Reading a nanobody interface on VirB11

Target, the type IV secretion system protein VirB11 from Hyphomicrobiales (possibly a single domain of it): MSQLHSQARLIRKLQEALGHTICAALDDPAVVEIICNPDGRLFIERLGHGVAPAGTMSALSAEIIIGSVAHALRSEADRDQPIISGELPIGGHRFEGLLPPVVVAPAFTVRRRASLLIAAEK

Starting nanobody: QVQLVESGGGSVQPGESLRLSCQASGRISDIDFMAWYRQAPGKQRELVARISVFGIRTYGDSAWGRFTISRDNTRNTVYLQMTSLNVEDTAVYYCNGIRILDFGTDDVEQYWGRGTQVTVSS

Backbone model:
């Protein structure tokens, strides 16, 4: 299977697992960070508005997200290397993923890459 | 609708090794998680090892360091390599697969094999 077809399938799986709320947030220039806690609660931090709840995510979905990022980075993620750090393959955003046993369930953060539009606002 | 068939079980002495195989009737690249569970008499079924479609491996505490899960997408087969077996490893070993149908609602399709017996005795 070609590397191009495999990458496209990975990105589609990642987008499905992230869901509409997170994907829309990554396109929102006011968004600073997206957080998924081990209990499955989602939070979005917006510039000037702090951190607000943004719904929930299952542990299975969070693991798929972390796994797809680890795969794109060609990194091993398991009990021996339960911390994944790098860039989300969508948009180049900073990604930090955590897996058991360092957390009780999968957790991650995405720090949105800043855009010039935010810098232009007072 | 996916059928899973385990093989490779049998009787061995303590300290010996055994390799279990799980053949799937469909593409395991379309299944989000493949796993081995076991159930000893009088005990609850417990996770032994799990591997995601992206290759992330998770091991139960009893398997850590002794067992290795692996997958072969070309043969649609998942393996469990067991080493340093002891009498507490005696159980029926089940292959499991999970396909996530909806990431937002935890709606999954789950597949189980019939199991293969592993007996460790001197």
């Amino acid at each position: 299977m070609s590397q191009l077809h495999s990458q496209a399938r990975l990105i589609r799986k990642l987008q499905e697992a992230l869901g509409h709320t997170i994907c829309a947030a990554l396109d929102d220039p006011a968004v600073v960070e997206i957080i998924c806690n081990p209990d499955g609660r989602l939070f979005i931090e917006r510039l000037g508005h702090g951190v607000a709840p943004a719904g929930t995510m299952s542990a299975l979905s969070a693991e798929i997200i972390i796994g797809s990022v680890a795969h794109a980075l060609r990194s091993e993620a398991d009990r021996d290397q339960p911390i994944i750090s790098g860039e989300l393959p969508i948009g180049g955003h900073r990604f930090e993923g955590l897996l058991p046993p360092v957390v009780v369930a999968p957790a991650f953060t995405v720090r949105r890459r800043a855009s010039l539009l935010i810098a232009a606002e007072k | 609708q996916v059928q899973l068939v385990e093989s490779g079980g049998g009787s061995v002495q303590p300290g010996e090794s055994l390799r279990l195989s799980c053949q799937a009737s469909g593409r395991i690249s379309d299944i989000d998680f493949m796993a081995w569970y076991r159930q000893a008499p009088g005990k609850q079924r417990e996770l032994v090892a799990r591997i995601s479609v992206f290759g992330i491996r998770t091991y139960g505490d009893s398997a850590w360091g002794r067992f290795t899960i692996s997958r072969d997408n070309t043969r649609n087969t998942v393996y469990l390599q067991m080493t340093s077996l002891n009498v507490e490893d005696t159980a029926v070993y089940y292959c499991n697969g999970i396909r996530i149908l909806d990431f937002g609602t935890d709606d999954v399709e789950q597949y189980w094999g019939r199991g293969t017996q592993v007996t460790v005795s001197s």

The site is largely helical. One target stretch carries L10, K13, E16 and A17, and another runs from L60 through E63 and I64 to H71, with loop residues such as S58, A77 and L99 nearby. Numbering is sequential along each chain and follows no antibody scheme. Every structure and binding effect here comes from computation, not measurement.

All mutations are in the binder. Each design is made from and compared with the incumbent, the best so far, which changes only where stated.

What does F33→L in CDR1 do?

Prediction: Binding is greatly reduced. F33 lies against target L60, E63 and I64, whereas leucine reaches only L60. Contacts in CDR2 and CDR3 also go, suggesting that the ring helps seat the whole binder.

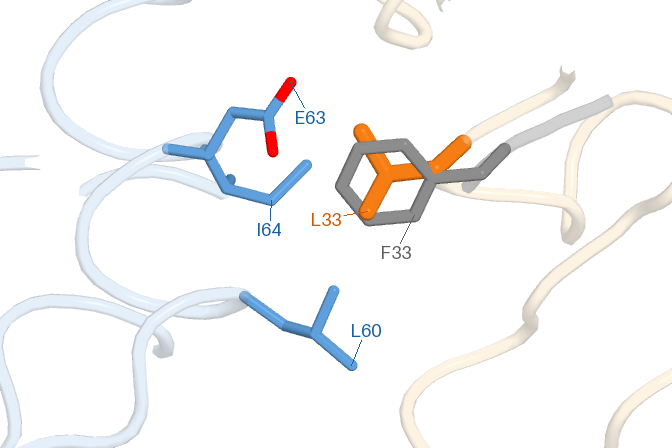
F33→L beside target L60, E63 and I64, with the old side chain gray, the new one orange and target residues blue. In every panel, a dashed line is a polar contact in that particular model; the discussion ignores those that don't recur across predictions.

How does V53→Y in CDR2 fare?

Prediction: It reduces binding. Valine only grazes target I64, and tyrosine rests against target R9 instead. The rigid ring may be unable to settle toward the hydrophobic I64.

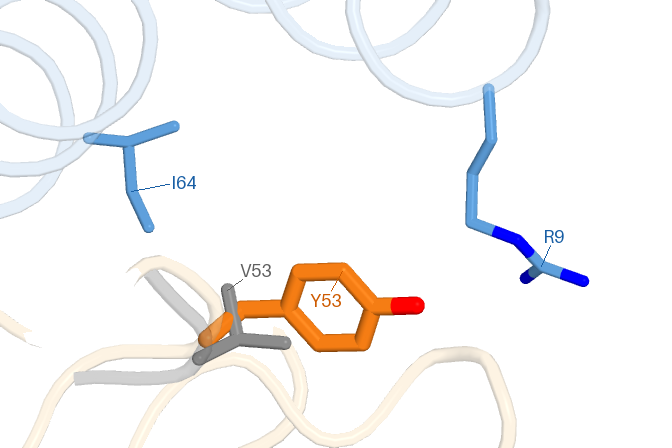
V53→Y with target R9 and I64.

What follows from G104→D in CDR3?

Prediction: Binding is improved, and this design becomes the incumbent. Glycine has no lasting contact, while aspartate brushes target G19 and H20. Binder F103 loses its backbone hydrogen bond to target S61, and binder D106 its packing against target S58, so contacts alone do not explain the gain.

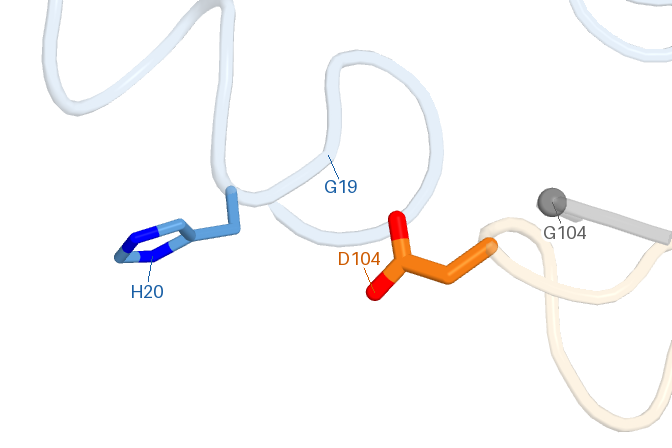
G104→D with target G19 and H20.

What is the effect of V53→M in CDR2?

Prediction: Binding improves, so M53 is carried forward. Where valine hardly meets target I64, methionine packs against both I64 and K13, the latter a contact that binder F54 gives up. A long, flexible side chain probably fits where tyrosine cannot. Binder D104 also settles against target G19 and hydrogen-bonds to the H20 backbone.

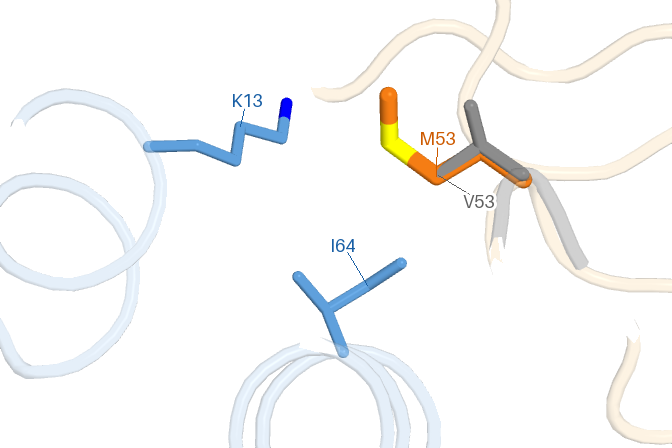
V53→M with target K13 and I64.

How does F54→T in CDR2 compare?

Prediction: Binding is sharply reduced. The phenylalanine spans target L10, I64, G67, S68 and H71, and threonine keeps only G67. A small polar residue apparently cannot replace a ring that bridges two helical stretches. Binder D104 loses its hold too.

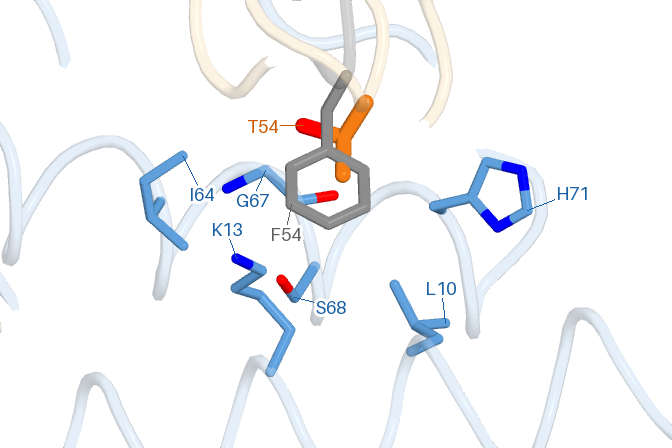
F54→T with target L10, K13, I64, G67, S68 and H71.

What happens with F33→W in CDR1?

Prediction: A large reduction in binding follows. No reliable pose emerges, so tryptophan's contacts are unknown. It may be too bulky for the place phenylalanine occupies against target L60, E63 and I64.

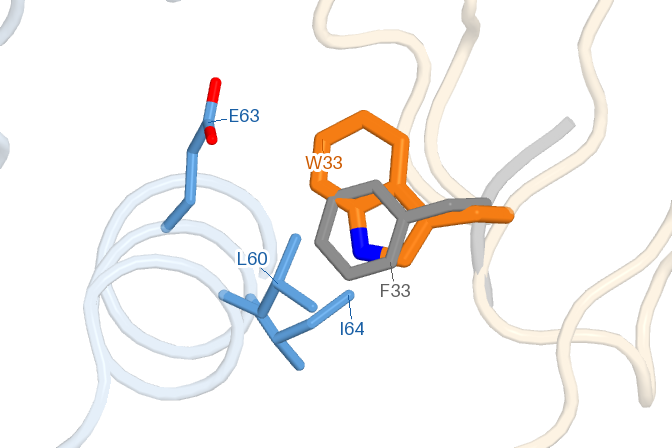
F33→W with target L60, E63 and I64.

What does R50→W in CDR2 do?

Prediction: Binding is greatly reduced. Arginine only skims target L60 in the incumbent, and tryptophan packs against it. However, binder D104 loses its contacts with target G19 and H20, so the bulky ring may shift the binder. Tryptophan also removes a positive charge near target E63, the salt-bridge partner of R50 in the starting design.

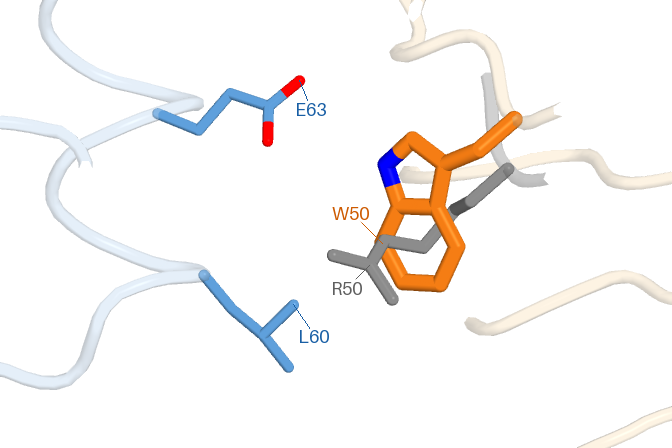
R50→W with target L60 and E63.

How do D106→F and D107→Y in CDR3 fare together?

Prediction: The pair improves binding, and both mutations enter the incumbent. D106 makes only glancing contact with target S58 and S61, while phenylalanine packs against S58 and the hydrophobic L60. Position 107 has no stable contact before or after. Covering L60 is a plausible benefit, but this design cannot separate the two mutations.

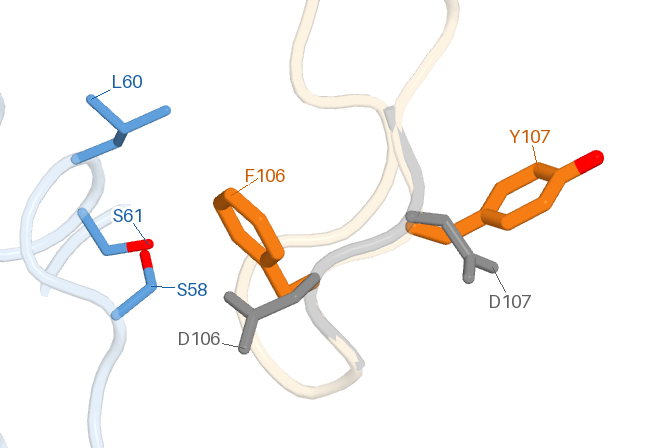
D106→F and D107→Y with target S58, L60 and S61.

What follows from D32→N in CDR1 with T58→V in CDR2?

Prediction: Binding is reduced. Neutral asparagine keeps the packing against target I64 but loses the salt bridge to K13. Binder position 58 just brushes target E63 with either residue. Binder M53 also leaves target K13, and F54 leaves target L10, although R50 regains its salt bridge. The lost charge is a likely contributor, but it is not tested alone.

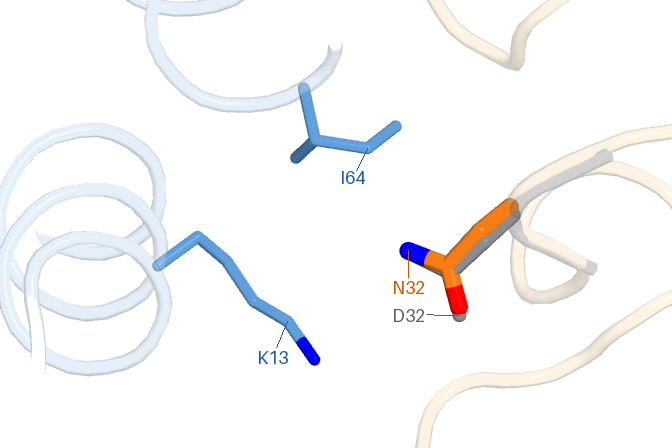
D32→N with target K13 and I64.

What is the effect of I56→V in CDR2 with D104→P in CDR3?

Prediction: Binding is strongly reduced. Isoleucine reaches target E63, A77 and L99, and the shorter valine keeps only E63. Proline gives up aspartate's contacts with target G19 and H20, instead meeting target M57 and making a backbone hydrogen bond with target S58. Either the lost reach or the rearranged loop could be responsible.

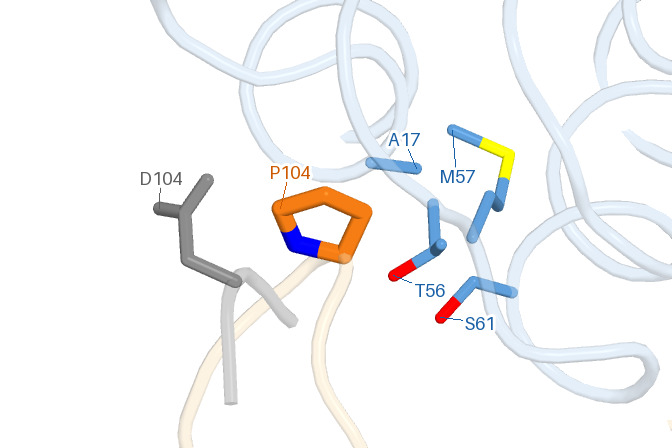
D104→P with target A17, T56, M57 and S61, the old binder overlaid on the new pose.

How does M53→W in CDR2 compare?

Prediction: It greatly reduces binding. Methionine fits against target K13 and I64, but with tryptophan the complex cannot be modelled confidently. Together with the tyrosine result, this suggests that the space suits a slender side chain better than a ring.

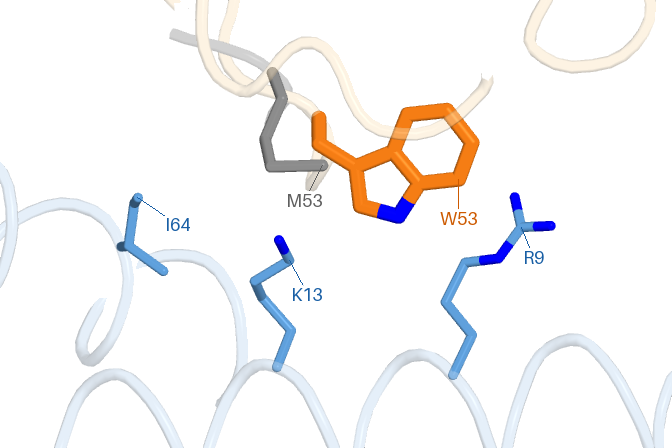
M53→W with target R9, K13 and I64.

What happens with I56→A in CDR2 and D104→G in CDR3?

Prediction: Binding is heavily reduced. Alanine retains target A77 but loses E63 and L99, and glycine holds none of aspartate's contacts. Binder F54 also slips off target I64. New contacts elsewhere, including a hydrogen bond from the binder S29 backbone to target R9, evidently do not compensate. The two mutations' shares remain unknown.

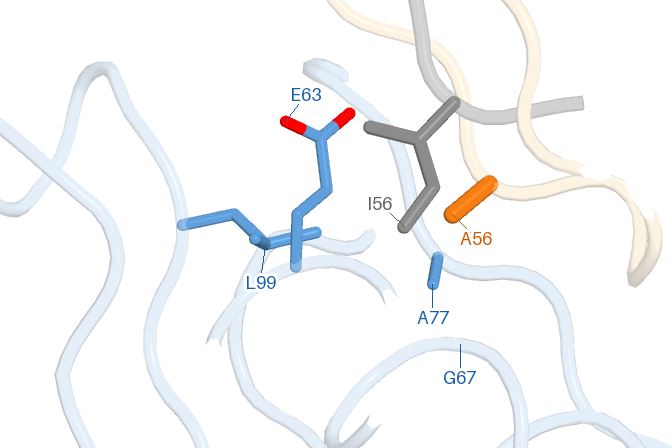
I56→A with target E63, G67, A77 and L99.

What does F103→Y in CDR3 do?

Prediction: Binding is essentially unchanged, and the incumbent keeps F103. Both rings pack against target K13, E16, A17, S61 and I64. Tyrosine adds a hydrogen bond to K13, which may only repay the cost of taking a polar group out of water.

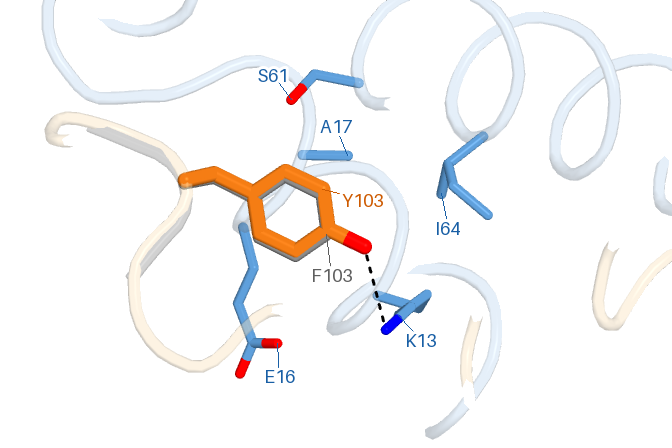
F103→Y with target K13, E16, A17, S61 and I64.

How does F33→W in CDR1 fare with I56→F in CDR2?

Prediction: The combination greatly reduces binding. Tryptophan keeps target L60, E63 and I64 and adds a hydrogen bond to the L60 backbone. F56 keeps target A77 and L99 and trades E63 for G67. Yet binder M53 and F54 both lose target I64, and F54 loses G67, as though the larger rings crowd their neighbors out. Since F33→W fares badly alone, I56→F cannot be judged separately.

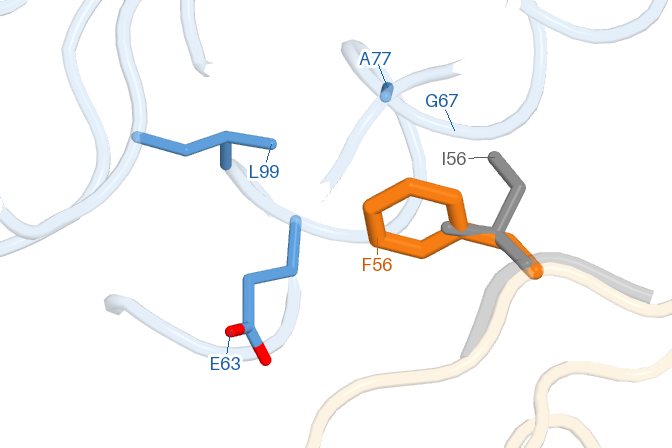
I56→F with target E63, G67, A77 and L99, the old binder overlaid on the new pose.

What follows from F106→V in CDR3?

Prediction: Binding is steeply reduced. Valine still touches target S58 but no longer reaches L60, and nearby binder D104 lets go of target G19 and H20. The larger ring seems both to cover L60 and to steady the loop.

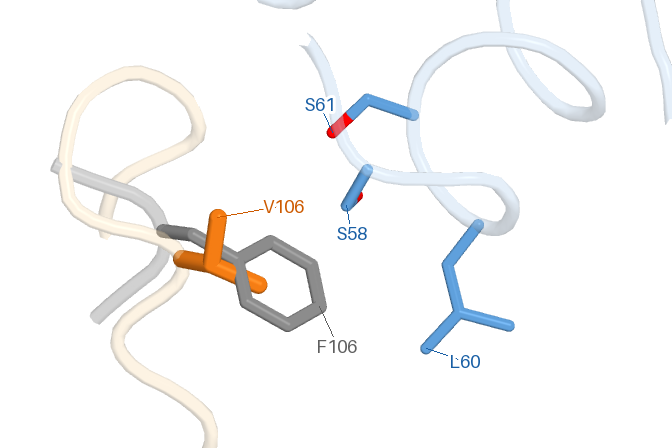
F106→V with target S58, L60 and S61.

What is the effect of R50→K in CDR2 with D104→R in CDR3?

Prediction: A large reduction in binding results. Lysine preserves arginine's packing against target L60 and adds a salt bridge to E63. R104, long and positive, holds no lasting contact where aspartate engages target G19 and H20. That loss looks the likelier cause, though the mutations are not separated.

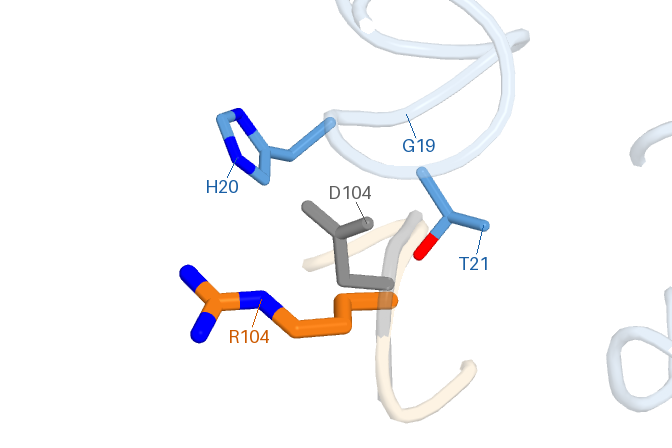
D104→R with target G19, H20 and T21.

How does F103→L in CDR3 compare?

Prediction: Binding is greatly reduced, and no dependable pose is found. Leucine is hydrophobic, but probably lacks the broad face that phenylalanine lays across target K13, E16, A17, S61 and I64.

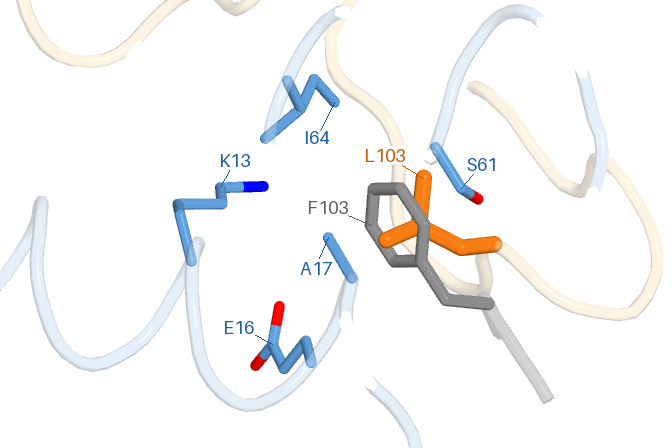
F103→L with target K13, E16, A17, S61 and I64.

What happens with F103→I in CDR3?

Prediction: It strongly reduces binding, again leaving the pose uncertain. With tyrosine tolerated and both aliphatic replacements costly, the target surface between A17 and I64 appears to need a flat aromatic ring.

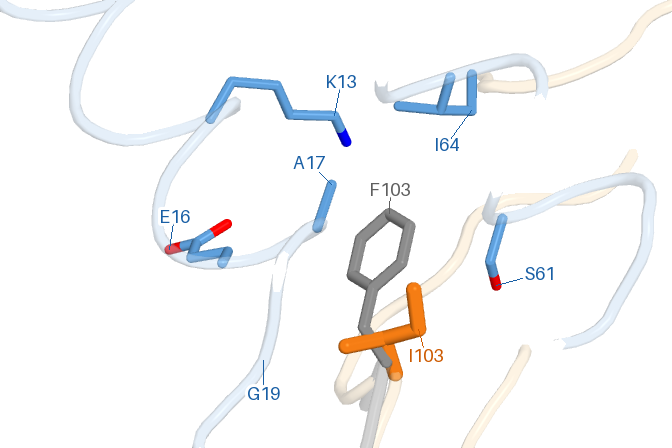
F103→I with target K13, E16, A17, G19, S61 and I64, the variant overlaid on the earlier design's pose.

The best design overall carries V53→M, G104→D, D106→F and D107→Y. Its interface is modelled with confidence, and its predicted binding is greatly improved over the start.

Final nanobody: QVQLVESGGGSVQPGESLRLSCQASGRISDIDFMAWYRQAPGKQRELVARISMFGIRTYGDSAWGRFTISRDNTRNTVYLQMTSLNVEDTAVYYCNGIRILDFDTFYVEQYWGRGTQVTVSS

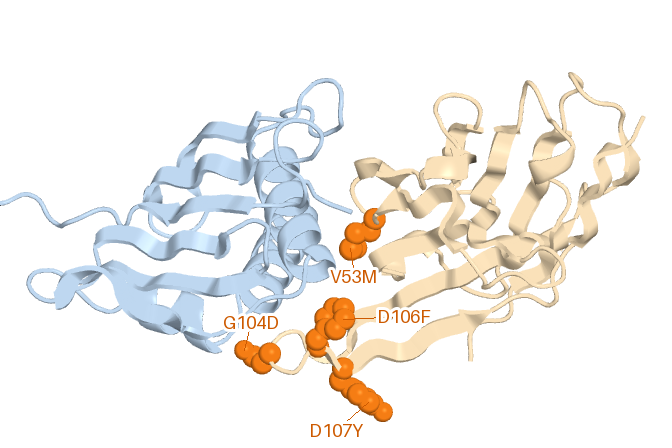
The whole final complex, with the target pale blue, the binder pale orange and side chains that differ from the start as orange spheres.

The predictions favor a binder that surrounds target I64 with well-fitted hydrophobic side chains: phenylalanine at binder positions 33 and 54, flexible methionine at 53, and phenylalanine or tyrosine at 103. Phenylalanine at 106 extends the cover over target L60.

At the edges, they favor aspartate at binder 104, beside target G19 and H20. Aspartate at 32 opposite target K13, and isoleucine at 56 reaching target A77 and L99, also look worth keeping, although both are changed only in pairs. Y107 has no demonstrated role of its own.

The predictions argue against shrinking the interface phenylalanines, placing tryptophan at binder 33 or 50, or putting a large ring at 53. An added hydrogen bond or salt bridge is no assurance of better predicted binding, especially when existing contacts are lost.